# Side-chain requirements for a minibinder against a YpoC-like protein

The target was a YpoC-like domain-containing protein from Neobacillus.

Target sequence: MNNSSKQVSKILENWTKIKTQIEVLIQERKQKETTDFMQRGIELFTDLLYFTNDIEENERNTTSISQLKIKPVNLEERLSFIKSRPNLYHSFRQLSELMGEQEKLYAKKLVLKKSSK

Starting minibinder sequence: DPDAGLSPEDRRLARILRGLKRPKDGLYAAIIFMLKIVKNLPEGSPRAKRLIQIAAEILKPADKVSERMAEVRDMMN

The predicted pose of the binder on its target:
Amino acid sequence: MNNSSKQVSKILENWTKIKTQIEVLIQERKQKETTDFMQRGIELFTDLLYFTNDIEENERNTTSISQLKIKPVNLEERLSFIKSRPNLYHSFRQLSELMGEQEKLYAKKLVLKKSSK
Amino acid sequence: DPDAGLSPEDRRLARILRGLKRPKDGLYAAIIFMLKIVKNLPEGSPRAKRLIQIAAEILKPADKVSERMAEVRDMMN
Repeated sequence: MNNSSKQVSKILENWTKIKTQIEVLIQERKQKETTDFMQRGIELFTDLLYFTNDIEENERNTTSISQLKIKPVNLEERLSFIKSRPNLYHSFRQLSELMGEQEKLYAKKLVLKKSSK
Repeated sequence: DPDAGLSPEDRRLARILRGLKRPKDGLYAAIIFMLKIVKNLPEGSPRAKRLIQIAAEILKPADKVSERMAEVRDMMN
């Protein structure tokens, strides 16, 4: 029953680690070295996004992000920019915002589901 | 600096948005923390049910603040 909740907790825990690594690199003025961490961060966001929308792993290839109902405002544009310019500070800020926004959406979904029964 | 390029009126609206964002984020943080506590409680226990009920009640004002922030955002050019 709480298997999705454990997976989401892992996603968020891993994001915290990735975020810290990116922050260290930026502090050290090594922004060019953030690309691999940003790619991993984008994967974590995507996992959370699909979990929030109840899309099973085997259905991700056939489900466009545009079809998802529970997502941040202007997601497609924001995510496209992040993917095209992953080592910019602005992209890191945007990815961090997307993660926080999606976490709130997941929490809202959980509260509404649990409070109805 | 975060308000660079904004008119004086839009600077005041941006300041309002920042003031609303802080309590809104706090309400969501509390909801998220309550869900973490519930995760470690027996399913359907009285304490778990009460925390979920409290989270649902807090969600209402959090959503209302979000709606008012959208209205303020729409006032900006």

All structures and binding effects described here were predicted computationally, and none was measured in an experiment.

## The first helix and its neighbours

The first candidate combined Y28F and K39E in the binder's first helix, where Y28 lay against target K104 and K39 hydrogen-bonded to target S9. The pair was predicted to weaken binding greatly. Both new residues kept those interactions, so the contacts did not explain the loss, and neither swap could be blamed individually.

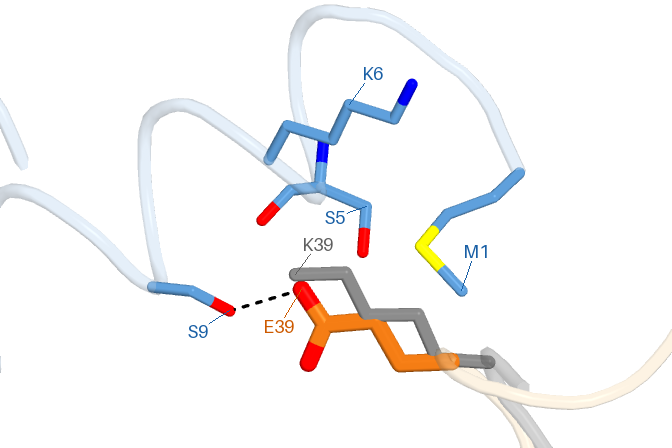
K39E is shown with target M1, S5, K6 and S9, with the old side chain in gray, the new one in orange and target residues in blue. Here and below, any dashes link polar atoms that lie close in one sampled model; the discussion ignores those that don't recur across predictions.

The next candidate paired I32E with D63E. Binder I32 rested against target E103 and A107, while D63, on the second helix, formed a salt bridge with target K108. These swaps were predicted to be severely damaging. No reliable binding geometry emerged, possibly because a carboxylate had replaced a hydrophobic group beside the acidic target E103, although D63E may also have contributed.

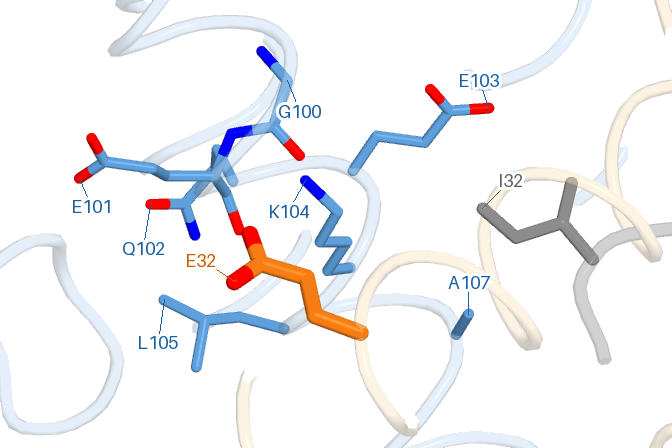
I32E is overlaid on the earlier design's pose, with target G100, E101, Q102, E103, K104, L105 and A107.

K24D, I32N and A56L were then made together. Binder K24 sat near the like charge of target K104, I32 met target E103 and A107, and A56 on the second helix grazed target V111 and S115. Binding was predicted to weaken sharply, and the binder could not be placed with confidence. A polar residue at position 32 was again a plausible cause, but its effect was not isolated.

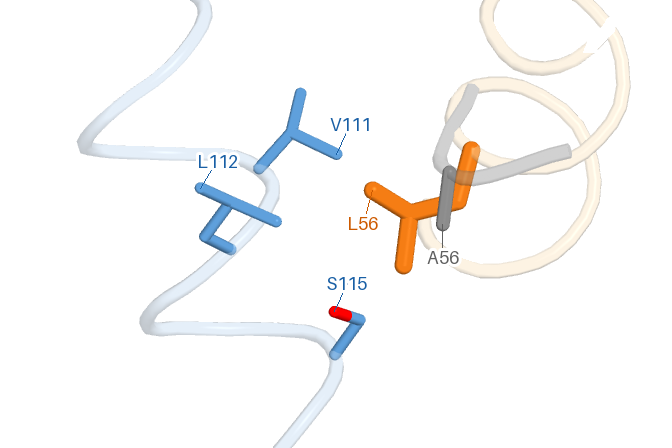
A56L is overlaid on the earlier design's pose, with target V111, L112 and S115.

The single swap K24R exchanged the lysine near target K104 for another basic residue. It was predicted to be advantageous, and this candidate became the parent sequence. R24 made no persistent target contact. Its more dispersed charge may have eased repulsion from K104, or arginine may have supported the binder's helix better.

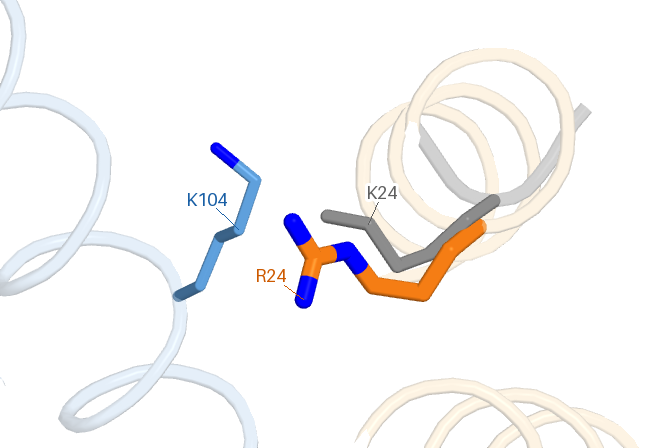
K24R is shown with target K104.

Further along the first helix, I31V shortened a side chain that only brushed target V111. The swap was predicted to be highly damaging. V31 kept the marginal contact and binder I32 gained one with target K104, but binder D25 and D63 lost their packing against target K104 and K108, respectively. These distant changes suggested that I31 helped to position the binder's helices.

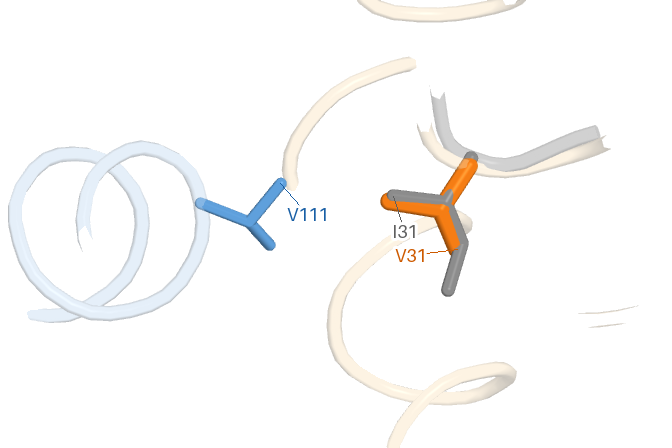
I31V is shown with target V111.

## The second helix opposite target V111 and S115

A55L enlarged a binder alanine that sat directly against target V111. It was predicted to weaken binding. L55 still touched V111, so the cost was more likely one of fit, with a methyl group perhaps allowing a closer approach between the helices.

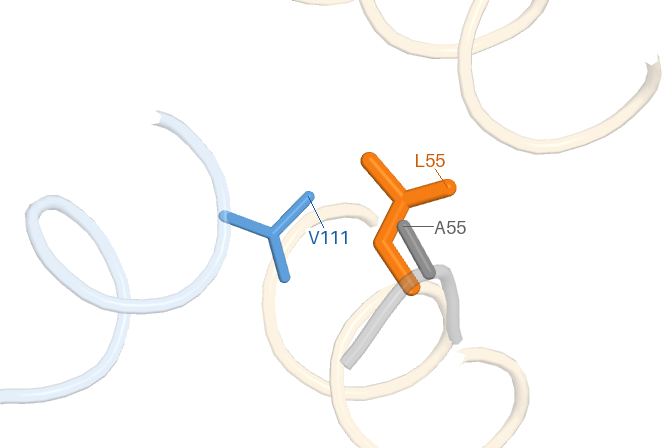
A55L is shown with target V111.

The following candidate carried I52Y and L59T. In the parent sequence, I52 lay against target K114 and S115, and L59 against target K108 and L112. The combination was predicted to be damaging. Y52 kept both partners and also reached target M1 and V111, whereas T59 retained only K108. The lost hydrophobic contact with L112 may have outweighed the tyrosine's wider reach, or the ring itself may have fitted poorly.

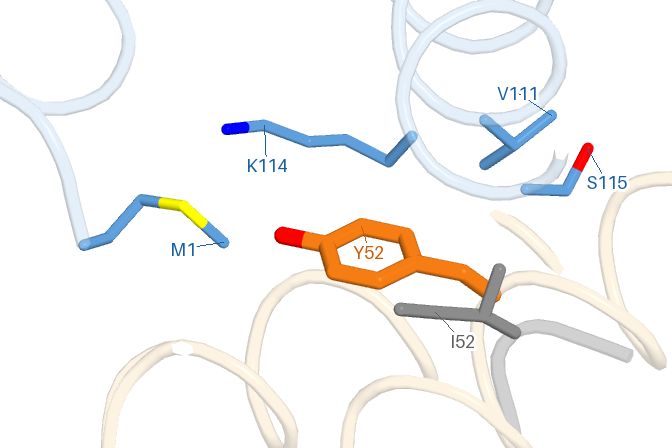
I52Y is shown with target M1, V111, K114 and S115.

I52H and A56T altered adjacent helical turns, where I52 met target K114 and S115 and A56 lightly touched target V111 and S115. A large weakening of binding was predicted. The complex had no dependable arrangement from which to read contacts. Histidine is more polar than isoleucine and threonine suits helices less than alanine, so either could have been responsible.

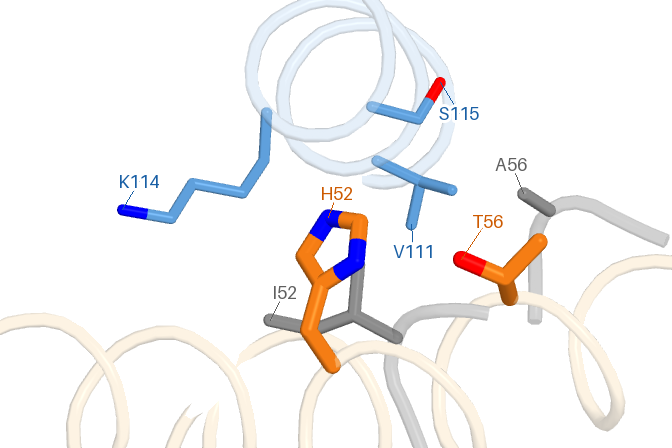
I52H and A56T are shown with target V111, K114 and S115.

I52Q changed only the isoleucine facing target K114 and S115. On its own, it was predicted to be severely damaging, and the binder's placement became uncertain. This implied that the nonpolar surface of I52 mattered, probably because it covered the hydrocarbon portion of the target lysine.

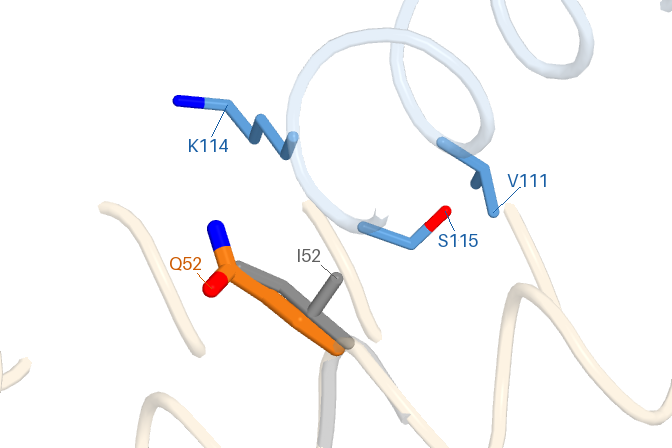
I52Q is overlaid on the earlier design's pose, with target V111, K114 and S115.

Another candidate combined K39T, I52K and L59T, replacing the binder's hydrogen-bond partner for target S9 and the residues lying against target K114 and S115 and against K108 and L112. The set was predicted to weaken binding greatly, and no convincing complex was obtained. Removing two hydrophobic side chains while bringing a positive charge near target K114 offered a likely explanation.

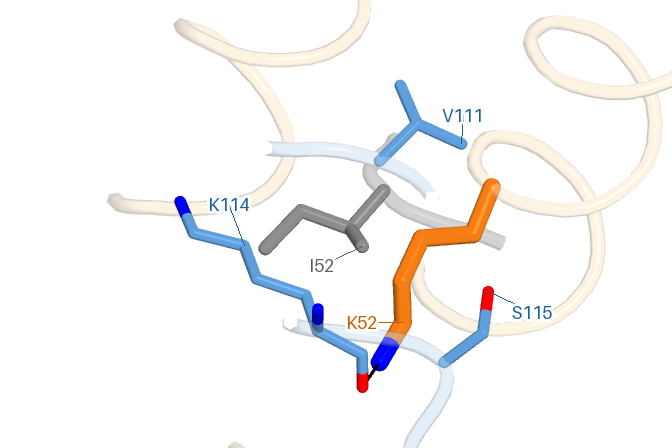
I52K is shown with target V111, K114 and S115.

## The rim and the surrounding binder surface

K39A removed the side chain that hydrogen-bonded to target S9, and the accompanying E57K reversed a second-helix charge that had no stable target partner. Together they were predicted to strengthen binding, and both joined K24R in the parent sequence. A39 only skimmed target M1 and S5, K57 remained unengaged, and binder D25 lost its packing against target K104. The S9 hydrogen bond thus appeared dispensable, but the contacts did not account for the gain.

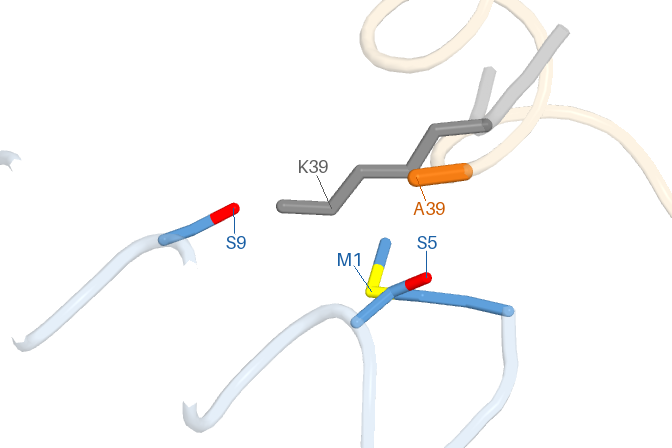
K39A is shown with target M1, S5 and S9.

A30P in the first helix, with Q53E and E67K in the second, changed three residues that had no lasting contact with the target. This candidate was predicted to be advantageous and became the parent sequence. The new residues also stayed out of contact, yet binder R24, V38 and R73 now settled against target K104, K114 and V73, respectively. A subtle change in binder shape could have caused this. Proline can bend a helix, but no single swap could be credited.

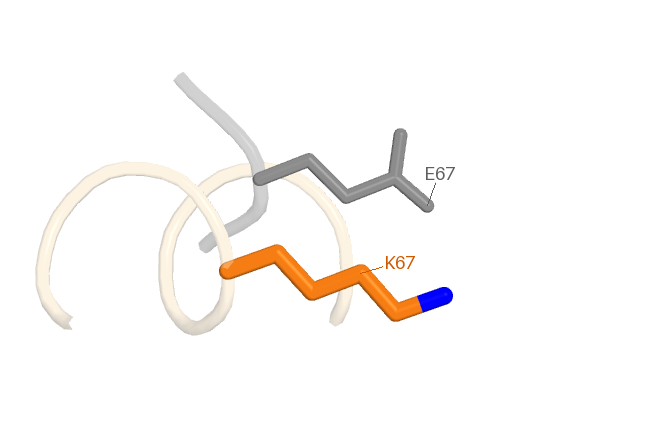
E67K is shown, with no target residue close enough to be drawn.

## Both helices along the target surface from K104 to S115

R24Q and D63E came next. Binder R24 now lay against target K104 despite their like charges, and D63 both touched target K108 and formed a salt bridge with it. The pair was predicted to be highly damaging. E63 preserved both interactions, but Q24 disengaged, and binder R73 lost its contact with target V73 and its proximity to target R78. Either the lost packing at position 24 or the longer acid at position 63 might have shifted the binder.

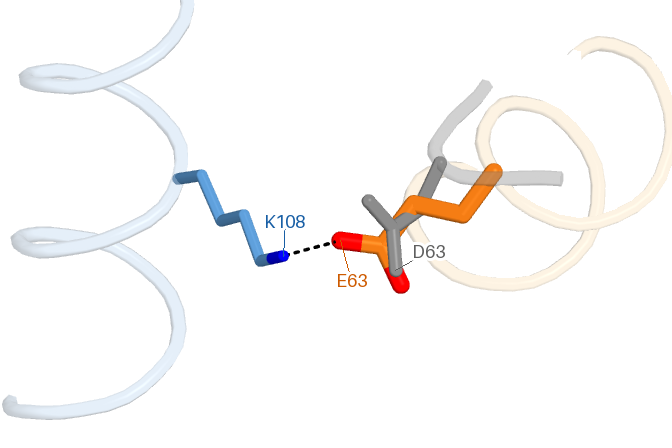
D63E is shown with target K108.

D25Y, A39L and I52N affected, in turn, a salt bridge with target K104, glancing contacts with target M1, N2 and S5, and packing against target K114 and S115. Binding was predicted to weaken. Y25 found no steady partner, L39 reached target L110, and N52 hydrogen-bonded to target S115 and the backbone of V111. These additions apparently did not repay the lost salt bridge and isoleucine packing, perhaps because polar groups must shed water to bond at an interface.

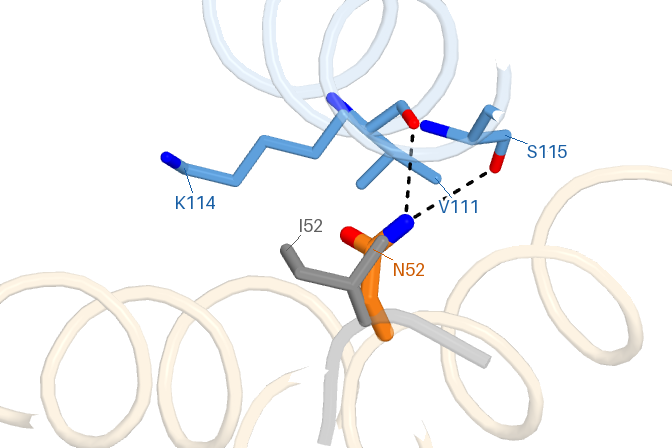
I52N is shown with target V111, K114 and S115.

A further candidate contained N40W, A55F and L59V. Binder N40 had just reached target M1, A55 sat against target V111, and L59 spanned target K108, V111 and L112. The swaps were predicted to be damaging. W40 lay against M1, but F55 no longer held a target contact, V59 kept only V111 and L112, and binder V38 lost its packing with target K114. Phenylalanine may have been too bulky for its site and valine too short.

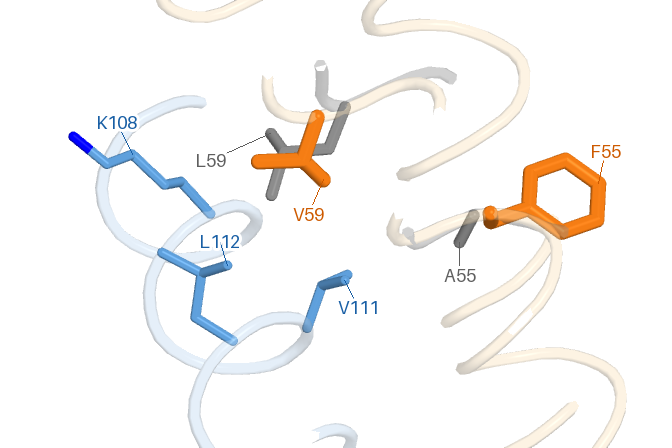
L59V and A55F are shown with target K108, V111 and L112.

R24L replaced the arginine lying against target K104, while R47E and D74E changed second-helix residues without consistent target contacts. The combination was predicted to be tolerated, leaving binding about the same, and the parent sequence was retained. L24 still rested against K104, which suggested that a positive charge was not essential there, although the other swaps could have masked an effect.

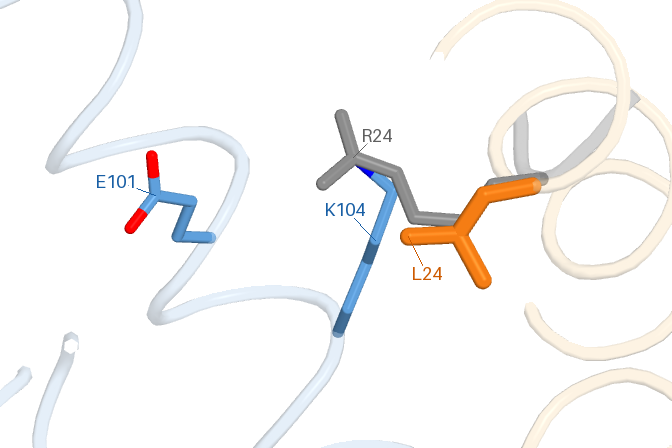
R24L is shown with target E101 and K104.

## The interface as a whole

The best design carried K24R, A30P, K39A, Q53E, E57K and E67K. It was predicted to bind far better than the starting design, and its confidently modelled interface also included a salt bridge between E43, in a binder loop, and target K117.

Final minibinder sequence: DPDAGLSPEDRRLARILRGLKRPRDGLYAPIIFMLKIVANLPEGSPRAKRLIEIAAKILKPADKVSKRMAEVRDMMN

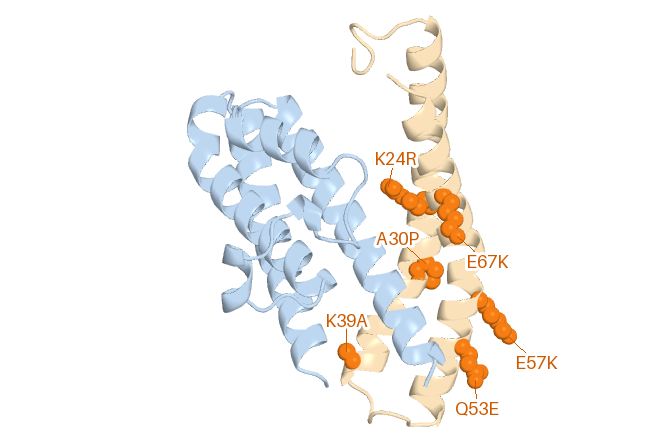
The whole final complex is shown with the target in pale blue, the binder in pale orange and side chains that differ from the start as orange spheres.

The predictions favored a closely fitted hydrophobic face against the target helix running from E103 to S115. On the binder's second helix, this meant isoleucine at position 52, a small alanine at 55 opposite target V111, and leucine at 59. On the first helix, Y28, I32, L35 and V38 supplied packing, although L35 and V38 were never varied. Binder I31 was preferred to valine despite its marginal contact. The evidence was firmest at positions 31, 52 and 55, which were each tested alone.

Around this face, the predictions favored keeping binder D25 and D63 as partners for target K104 and K108. At binder position 24, arginine was preferred to lysine and leucine appeared acceptable, while alanine sufficed at 39. The changes to avoid were polar residues at 52, added bulk at 55 and shortening at 31. Less certainly, since they arose only in combinations, polar residues at 32, smaller residues at 59 and replacement of either aspartate were also disfavored. Every predicted gain came from the periphery or from outside the interface, with the central hydrophobic residues left intact.